# Interface edits in an antibody Fv designed against an AsnC/Lrp ligand binding domain

The target is the ligand binding domain of a bacterial AsnC/Lrp transcription regulator. Its site for the antibody Fv spans a set of strands, an adjoining loop and part of a helix. All structures and binding changes reported here are computed, not measured.

Target sequence: MSAKAFVMVKVEPAATRKVVEQLKKLSGAVVYEVLGPYDIVLDIEADTQKDLTAVLRNSVRTQVGVTVSVTCICF

Starting Fv: VH: EVKLQESGPSLVKPSQTLSLTCSVTGDSITRLVLSWIRQFPGNRLEYMGFVLGRGRTLYNPSLKSRISITRDTSKNQYYLDLNSVTTEDTAVYYCANLKYGYWGQGTTVTVSS VL: DIELTQSPATLSVTPGNSVSISCRASQSLSDGDSPSRLFWYQQKSHESPRLLIKYATTLVSGIPSRFSGSGSGTDFTLSINSVETEDLAVYFCQQAQSWPLTFGGGTKLEIK

Computed backbone of the complex, before any changes:
């Protein structure tokens, strides 16, 4: 059973391109740039909830230029 | 380049459903975010909502009970349905990708008996 | 909803002179020190809006340099230096700080 999330991310404008490029490298991810109130919406899927949580912690929230991230776990 | 074009009926009777299409060329809608925006007589603009390429939507709360935004990836089209229209829904309707500044030309819809 | 109040509603100007258009937000459009999420559009008659300025101050590529934006927080200004006849349009501000996104009421620029 896979785990899915939509992640809404605020990014410093100067860092947006770099953050988008890095997030696109994540397996199981589709990256959408939006105008606001957030800058990026990430549709991501992982094999387990534990894997999903690790990706979010290690690969999304740690991106240079990310100022806010909000995760909505999908069912 | 990416082009957006609205289409649909120009006249709708009160209490009916207004249905519009946004046709997209130059990119796949699976990678796009589309917004619907309308402009009333007198120039006032209202942001109606958006849809992601995978179908997730967010609507203006003022329209939430009446609005549906959908898409068909095989036709590369987005759709707007607005239920139970009144004369106050008379407006020019735009589809747009606000992030990149792409707007359709707009389509005028008049709600009248 | 964040309300945006534009002033004046109508401006009339002789070509070559400069104008300023005000947009005031009912609450801050910034998160701390981040750029304000305020955007300026130009709409000519029978056309869709065209983005001029993003994040209050950043000129969009391809827009003439006579356009500029300033302000932060709640008070913003669009300036047009040395107005040209093709600048006849309605100008809108738009916020992207809070859902739903909202627009100002518009300022009509008339050319004498």
């Amino acid at each position: 059973m896979s785990a899915k999330a939509f992640v809404m991310v605020k990014v410093e404008p100067a860092a947006t391109r770099k953050v988008v490029e890095q997030l696109k490298k994540l397996s199981g991810a589709v990256v959408y740039e939006v105008l606001g109130p957030y800058d990026i919406v990430l549709d991501i899927e992982a094999d387990t909830q534990k894997d999903l949580t690790a990706v979010l912690r290690n690969s999304v929230r740690t991106q240079v230029g990310v100022t806010v991230s909000v995760t909505c776990i999908c069912f | 380049e990416v082009k957006l074009q609205e289409s649909g009926p120009s006249l709708v009777k009160p209490s009916q459903t207004l249905s519009l299409t946004c046709s997209v060329t130059g990119d796949s809608i699976t990678r796009l975010v589309l917004s619907w925006i309308r402009q009333f007589p007198g120039n006032r603009l209202e942001y109606m909502g958006f849809v992601l390429g995978r179908g997730r939507t967010l609507y203006n709360p003022s329209l939430k009970s009446r609005i549906s935004i959908t898409r068909d990836t095989s036709k590369n089209q987005y759709y707007l349905d607005l239920n139970s229209v009144t004369t106050e829904d008379t407006a020019v309707y735009y589809c747009a990708n606000l992030k990149y500044g792409y707007w359709g030309q707009g389509t005028t819809v008049t709600v009248s008996s | 909803d964040i309300e945006l109040t534009q002033s004046p509603a109508t401006l009339s100007v002789t070509p070559g002179n400069s104008v300023s258009i005000s947009c005031r937000a009912s609450q801050s459009l910034s998160d701390g020190d981040s750029p304000s999420r305020l955007f300026w559009y130009q709409q000519k008659s029978h056309e869709s809006p065209r983005l001029l300025i993003k994040y209050a101050t950043t000129l969009v590529s391809g827009i003439p340099s006579r356009f500029s934006g300033s302000g932060s927080g709640t008070d913003f200004t669009l300036s047009i230096n040395s107005v040209e006849t093709e600048d006849l349009a309605v100008y809108f501000c738009q916020q992207a700080q809070s859902w739903p996104l909202t627009f100002g009421g518009g300022t009509k620029l008339e050319i004498k």

Numbering is sequential along each chain and follows no antibody scheme. Binder residues are labelled VH or VL, and unlabelled residues belong to the target.

The strands present hydrophobic F6, Y32 and V41 alongside charged K10, E33, D39 and D43. The loop runs from V34 to P37, and P13 is helical. Each mutant is built on and compared with the current lead, initially the starting Fv.

## VH L32Y/VL Y55L

VH L32Y/VL Y55L leaves predicted binding about unchanged. VH position 32 only grazes Y32 with either side chain. Leucine at VL 55 gives up the tyrosine's packing on P13 and hydrogen bond to D39, but new polar contacts from CDR-H2 to Y32 and D43 may compensate. The current lead stays.

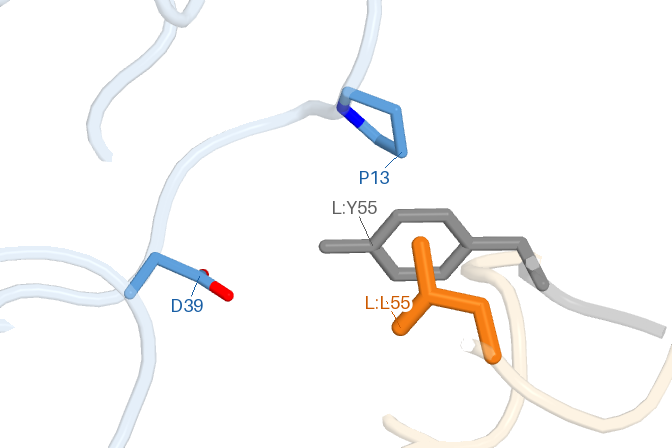
VL Y55L near target P13 and D39, with the old side chain in gray, the new one in orange and target residues in blue. Here and below, any dashes link polar atoms that lie close in one sampled model; some don't hold up in repeat predictions, and the text doesn't count them.

## VH R56G/VL L101Y

VH R56G/VL L101Y gives a large predicted loss, and the mutant cannot be placed reliably on the target. Glycine removes the side chain that rests on F6. Tyrosine adds bulk where VL L101 lightly brushes L35, G36 and P37, and might crowd that loop. Either edit could be responsible.

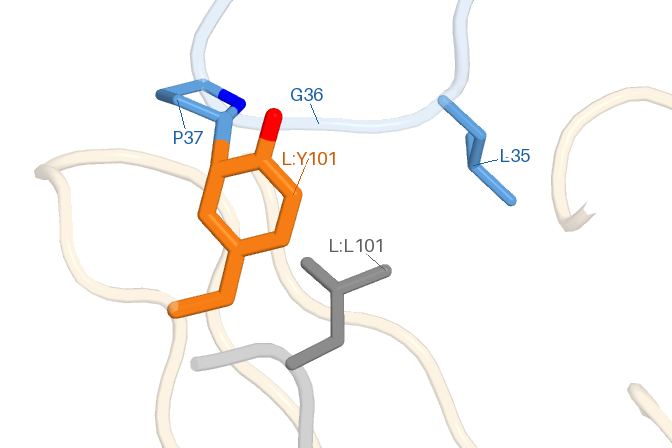
VL L101Y beside target L35, G36 and P37.

## VH V33L/G53K

The VH V33L/G53K mutant is predicted to bind more weakly. Leucine keeps the valine's contact with Y32 but not with V34. Lysine reaches V30, while neighboring VH R54 trades its V30 contact and backbone hydrogen bond to Y32 for a salt bridge to E45. The larger residues may disturb the fit around Y32.

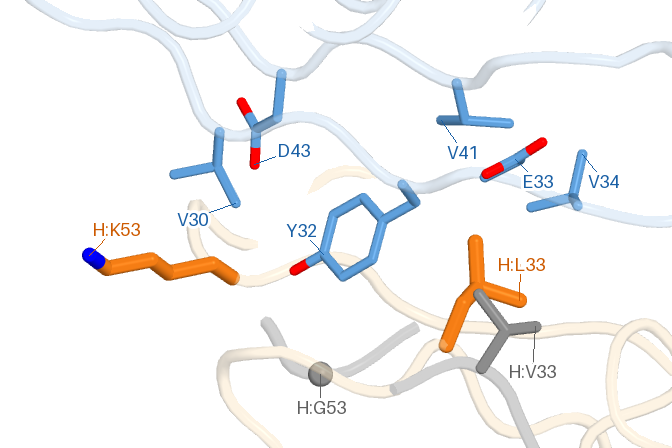
VH V33L/G53K with target V30, Y32, V34 and nearby residues.

## VH V33I/R54E

A predicted loss follows VH V33I/R54E. Isoleucine retains Y32 and V34 and also reaches V41, although VH L52 slips off Y32. Glutamate keeps none of the arginine's contacts, including the salt bridge to D43. An acid facing an acid is the likelier cause, though it is not tested alone.

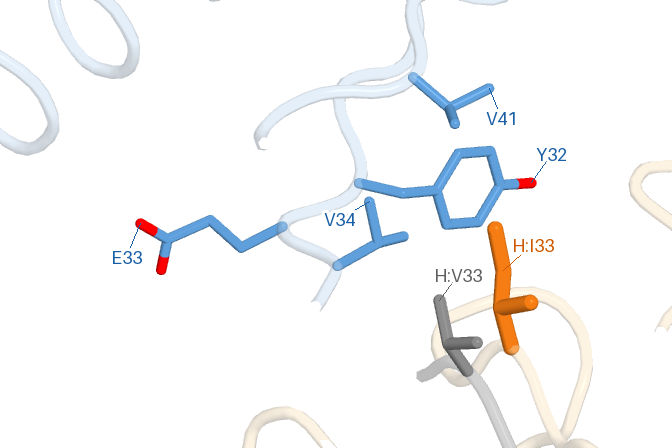
VH V33I with target Y32, E33, V34 and V41.

## VH L98F/VL Y55S

VH L98F/VL Y55S is predicted to bind much more weakly, with no dependable binding geometry. In the current lead, VH L98 lies against L35, where a rigid ring may fit poorly. Serine is probably too short to replace the contacts of VL Y55 with P13 and D39, although the earlier leucine mutant tolerates their absence.

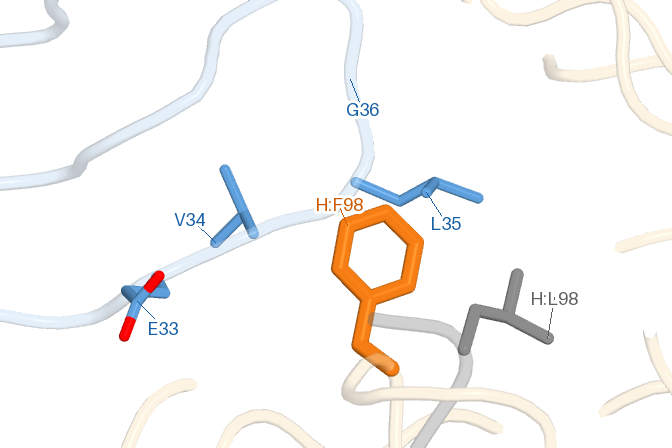
VH L98F, laid onto the earlier design's pose, near target E33, V34, L35 and G36.

## VH R56V/VL D31W

For VH R56V/VL D31W, the result is a predicted loss. Valine still touches F6, as arginine does. Tryptophan at VL 31 lies against K10 but cannot form the aspartate's salt bridge, suggesting that nonpolar contact is a poor substitute for charge pairing there.

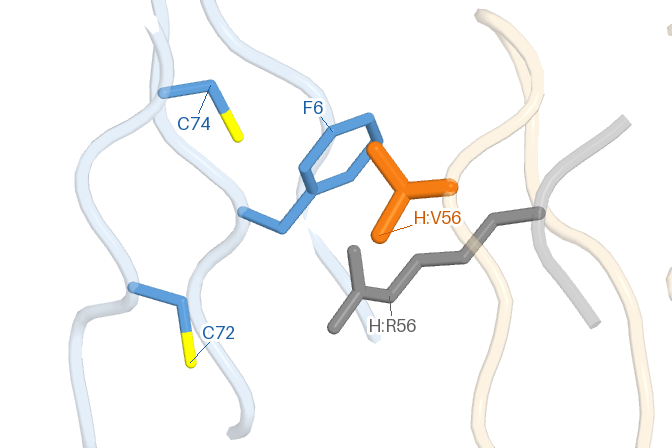
VH R56V with target F6, C72 and C74.

## VH L98N/VL Y55W

VH L98N/VL Y55W is roughly neutral for predicted binding. Asparagine exchanges the leucine's packing on L35 for contact with V34 and hydrogen bonds to the backbone of L35 and G36. Tryptophan loses P13 and only skims D39. Elsewhere, VH F50 gains P37 and VH Y100 loses its hydrogen bond to E33. These changes appear to balance, and the current lead is retained.

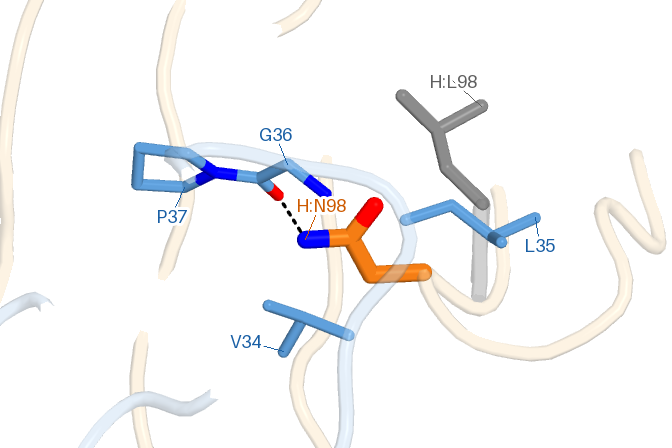
VH L98N near target V34 to P37, with the old binder laid onto the new pose.

## VH L52F/VL R37S

VH L52F/VL R37S is predicted to bind more weakly. Phenylalanine extends the leucine's contacts with Y32 and V41 to F6 and D43, but VH R54 loses V30 and Y32. Serine removes the VL R37 salt bridge to D39. Neither the wider packing nor the removal of a positive charge near K10 appears to make up for these losses.

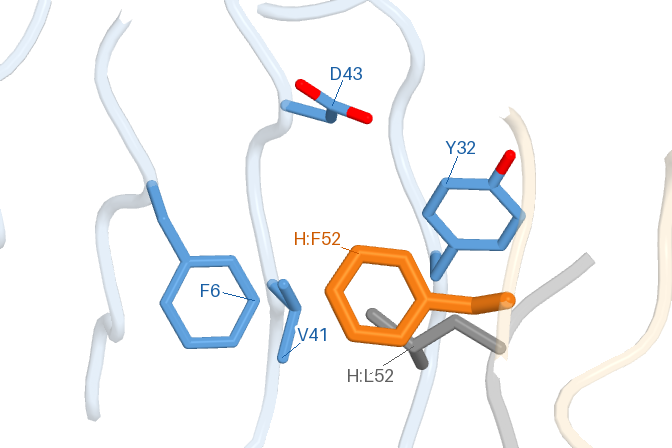
VH L52F among target F6, Y32, V41 and D43.

## VH R56M/L98I

Predicted binding holds about level with VH R56M/L98I, so the current lead stands. Methionine preserves the contact with F6, and isoleucine that with L35. This suggests that VH 56 can do without a charge and that VH 98 accepts another aliphatic residue of the same size.

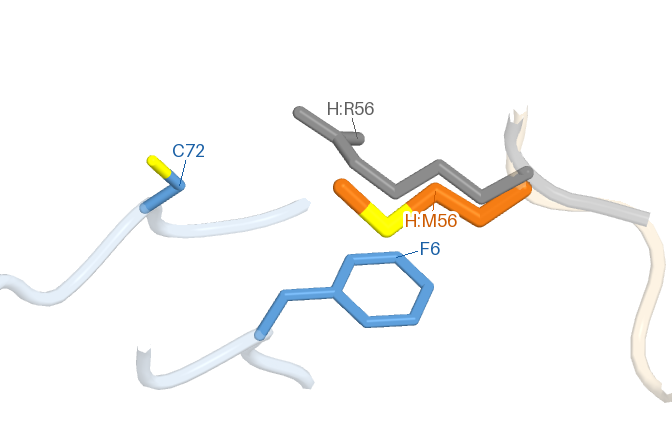
VH R56M next to target F6 and C72.

## VH G53I/R54G

VH G53I/R54G produces a predicted loss. Isoleucine packs against Y32, which VH G53 hardly reaches. Glycine at VH 54, however, gives up the D43 salt bridge, the V30 contact and the backbone hydrogen bond to Y32. As with glutamate, the missing positive charge is a plausible cause.

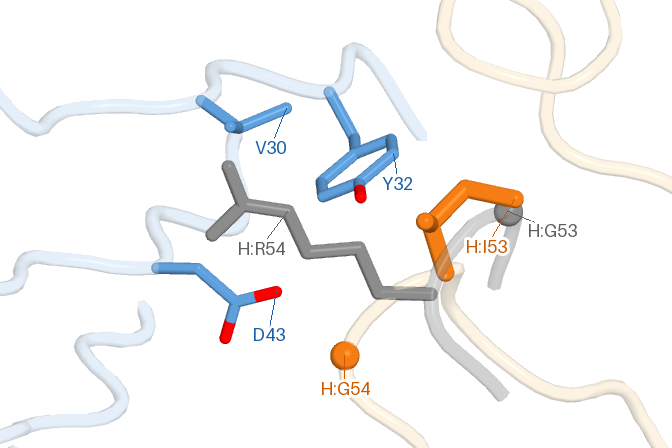
VH G53I/R54G with target V30, Y32 and D43.

## VH R56Y/VL A96M

The VH R56Y/VL A96M mutant is predicted to bind more weakly. Tyrosine maintains contact with F6, and methionine presses on L35 and G36, which the alanine only approaches. VL R37 also comes to lie against K10, a like charge. No contact is lost, so the cause is unclear.

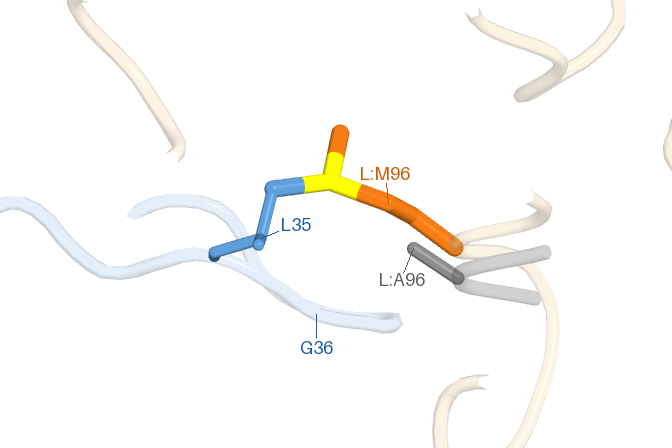
VL A96M against target L35 and G36.

## VH L98F/VL F39W

VH L98F/VL F39W brings a predicted loss. Both positions still contact L35, but VH K99 loses V34 and VH Y100 loses its hydrogen bond to E33. Enlarging both residues around the same leucine may push CDR-H3 out of position.

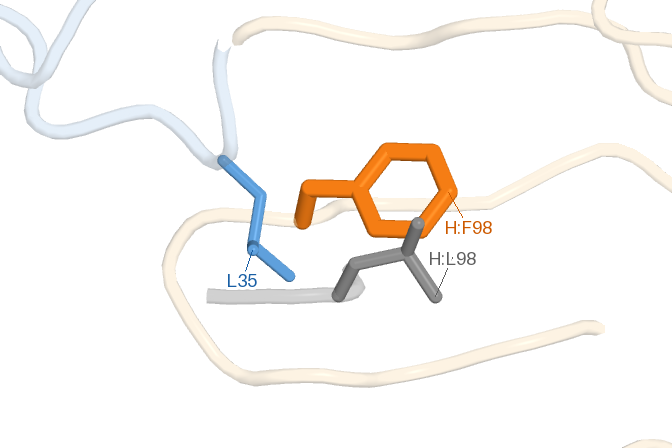
VH L98F against target L35.

## VH R54K/VL W99Y

VH R54K/VL W99Y yields a predicted gain. Lysine keeps the D43 salt bridge while releasing V30 and Y32. Where tryptophan packs only on P37, tyrosine also covers G36 and hydrogen-bonds to the L35 backbone. VL R37 gains a hydrogen bond to the G36 backbone and packs on P37. Closer engagement of this loop plausibly explains the gain, although the edits are not separated. Both carry forward in the current lead.

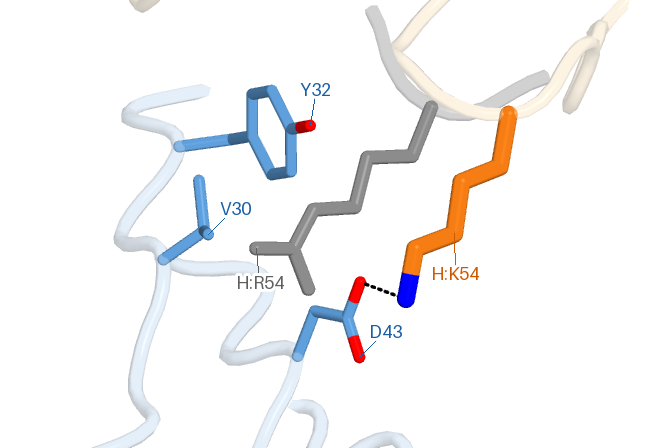
VH R54K with target V30, Y32 and D43.

## VH L98F/VL R37S

With VH L98F/VL R37S, the Fv is predicted to bind more weakly. Phenylalanine stays on L35, but serine forfeits the arginine's D39 salt bridge, its packing on P37 and its hydrogen bonds to the loop backbone. VL Y55 and VL A96 also lose P13 and G36, respectively. Each edit has appeared in another mutant with a predicted loss, so both remain suspect.

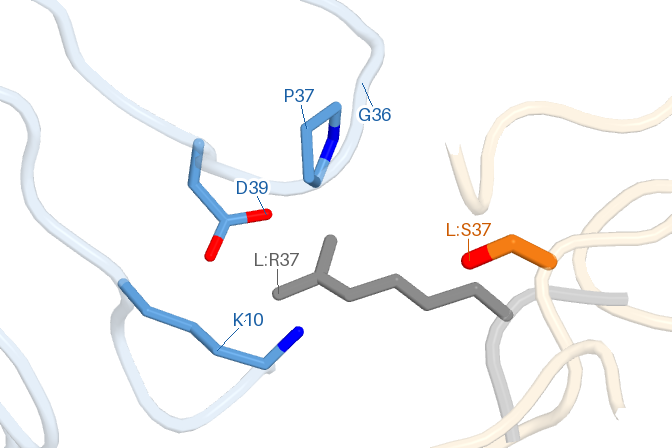
VL R37S near target K10, G36, P37 and D39.

## VH R31N/R56K

VH R31N/R56K is predicted to bind more tightly. VH position 31 remains at the fringe of V30, V31 and Y32, and lysine at VH 56 rests on F6 as arginine does. The contacts do not explain the gain. The current lead now includes both edits.

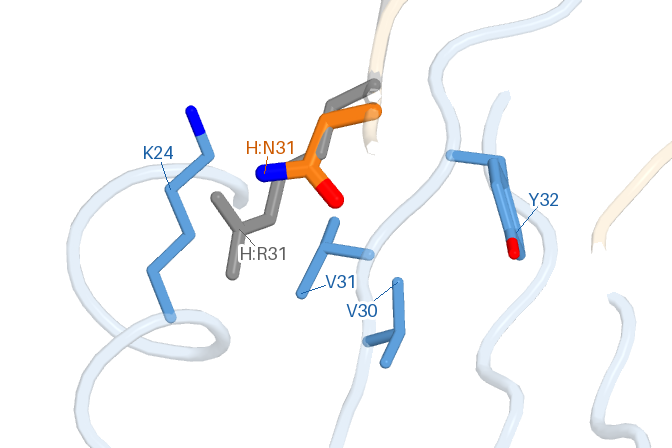
VH R31N near target K24, V30, V31 and Y32.

## VH Y100F/VL Q97M

VH Y100F/VL Q97M makes little difference to predicted binding. Phenylalanine packs on E33 without the tyrosine's hydrogen bond, while VH K99 gains contact with V34. VL position 97 stays marginal to P37. The hydroxyl seems dispensable in this setting, and neither edit is kept.

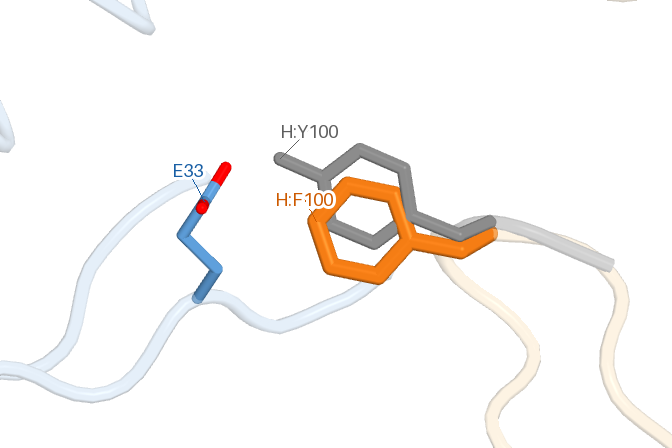
VH Y100F beside target E33.

## VH L98A/VL A96L

VH L98A/VL A96L causes a large predicted loss, and no trustworthy complex emerges. Alanine shortens the VH side chain that meets L35, while leucine enlarges a VL residue already touching L35 and G36. A gap on one side of the loop, crowding on the other, or both could account for it.

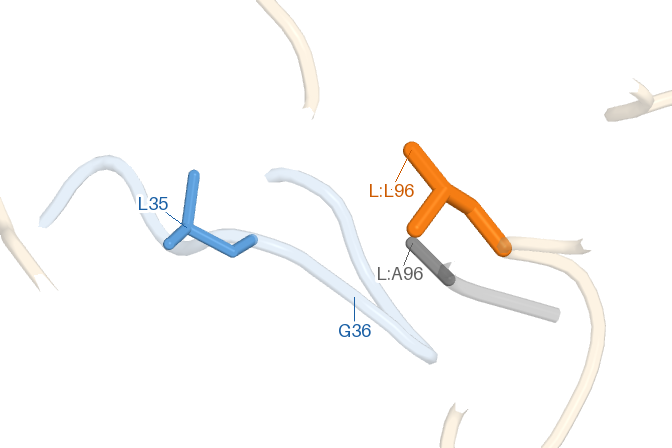
VL A96L beside target L35 and G36.

## Final design

The best design overall carries VH R31N/R54K/R56K and VL W99Y. It is predicted to bind much more tightly than the starting Fv, with moderate confidence in the modelled interface.

Final Fv: VH: EVKLQESGPSLVKPSQTLSLTCSVTGDSITNLVLSWIRQFPGNRLEYMGFVLGKGKTLYNPSLKSRISITRDTSKNQYYLDLNSVTTEDTAVYYCANLKYGYWGQGTTVTVSS VL: DIELTQSPATLSVTPGNSVSISCRASQSLSDGDSPSRLFWYQQKSHESPRLLIKYATTLVSGIPSRFSGSGSGTDFTLSINSVETEDLAVYFCQQAQSYPLTFGGGTKLEIK

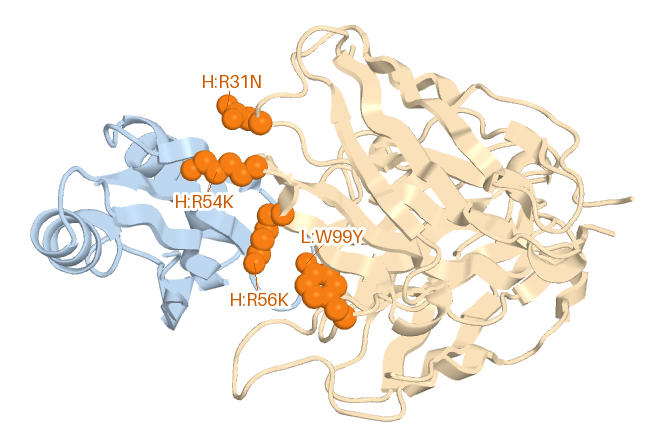
The final complex, with the target in pale blue, the binder in pale orange and side chains that differ from the start as orange spheres.

## What the predictions favor

The predictions favor a close but uncrowded fit around the L35 to P37 loop. VL Y99 and VL R37 hydrogen-bond to its backbone, while VH L98, VL F39 and VL A96 pack against L35. VH 98 tolerates isoleucine or asparagine, but every mutant with phenylalanine or alanine there shows a predicted loss, as does every mutant that enlarges VL A96.

Complementary charges are also favored: a basic residue at VH 54 for D43, arginine at VL 37 for D39, and aspartate at VL 31 for K10. VH K99 also pairs with D39 in the final model.

On the strands, VH V33, VH L52 and VH G53 fit around Y32, and no mutant that enlarges them matches the current lead. F6 appears best served by a long, flexible side chain at VH 56, and E33 by an aromatic ring at VH 100.

The changes to avoid are added bulk around L35 and Y32 and the removal of salt bridges, even in exchange for more packing. Because all edits are tested in pairs, these preferences at single positions remain inferences.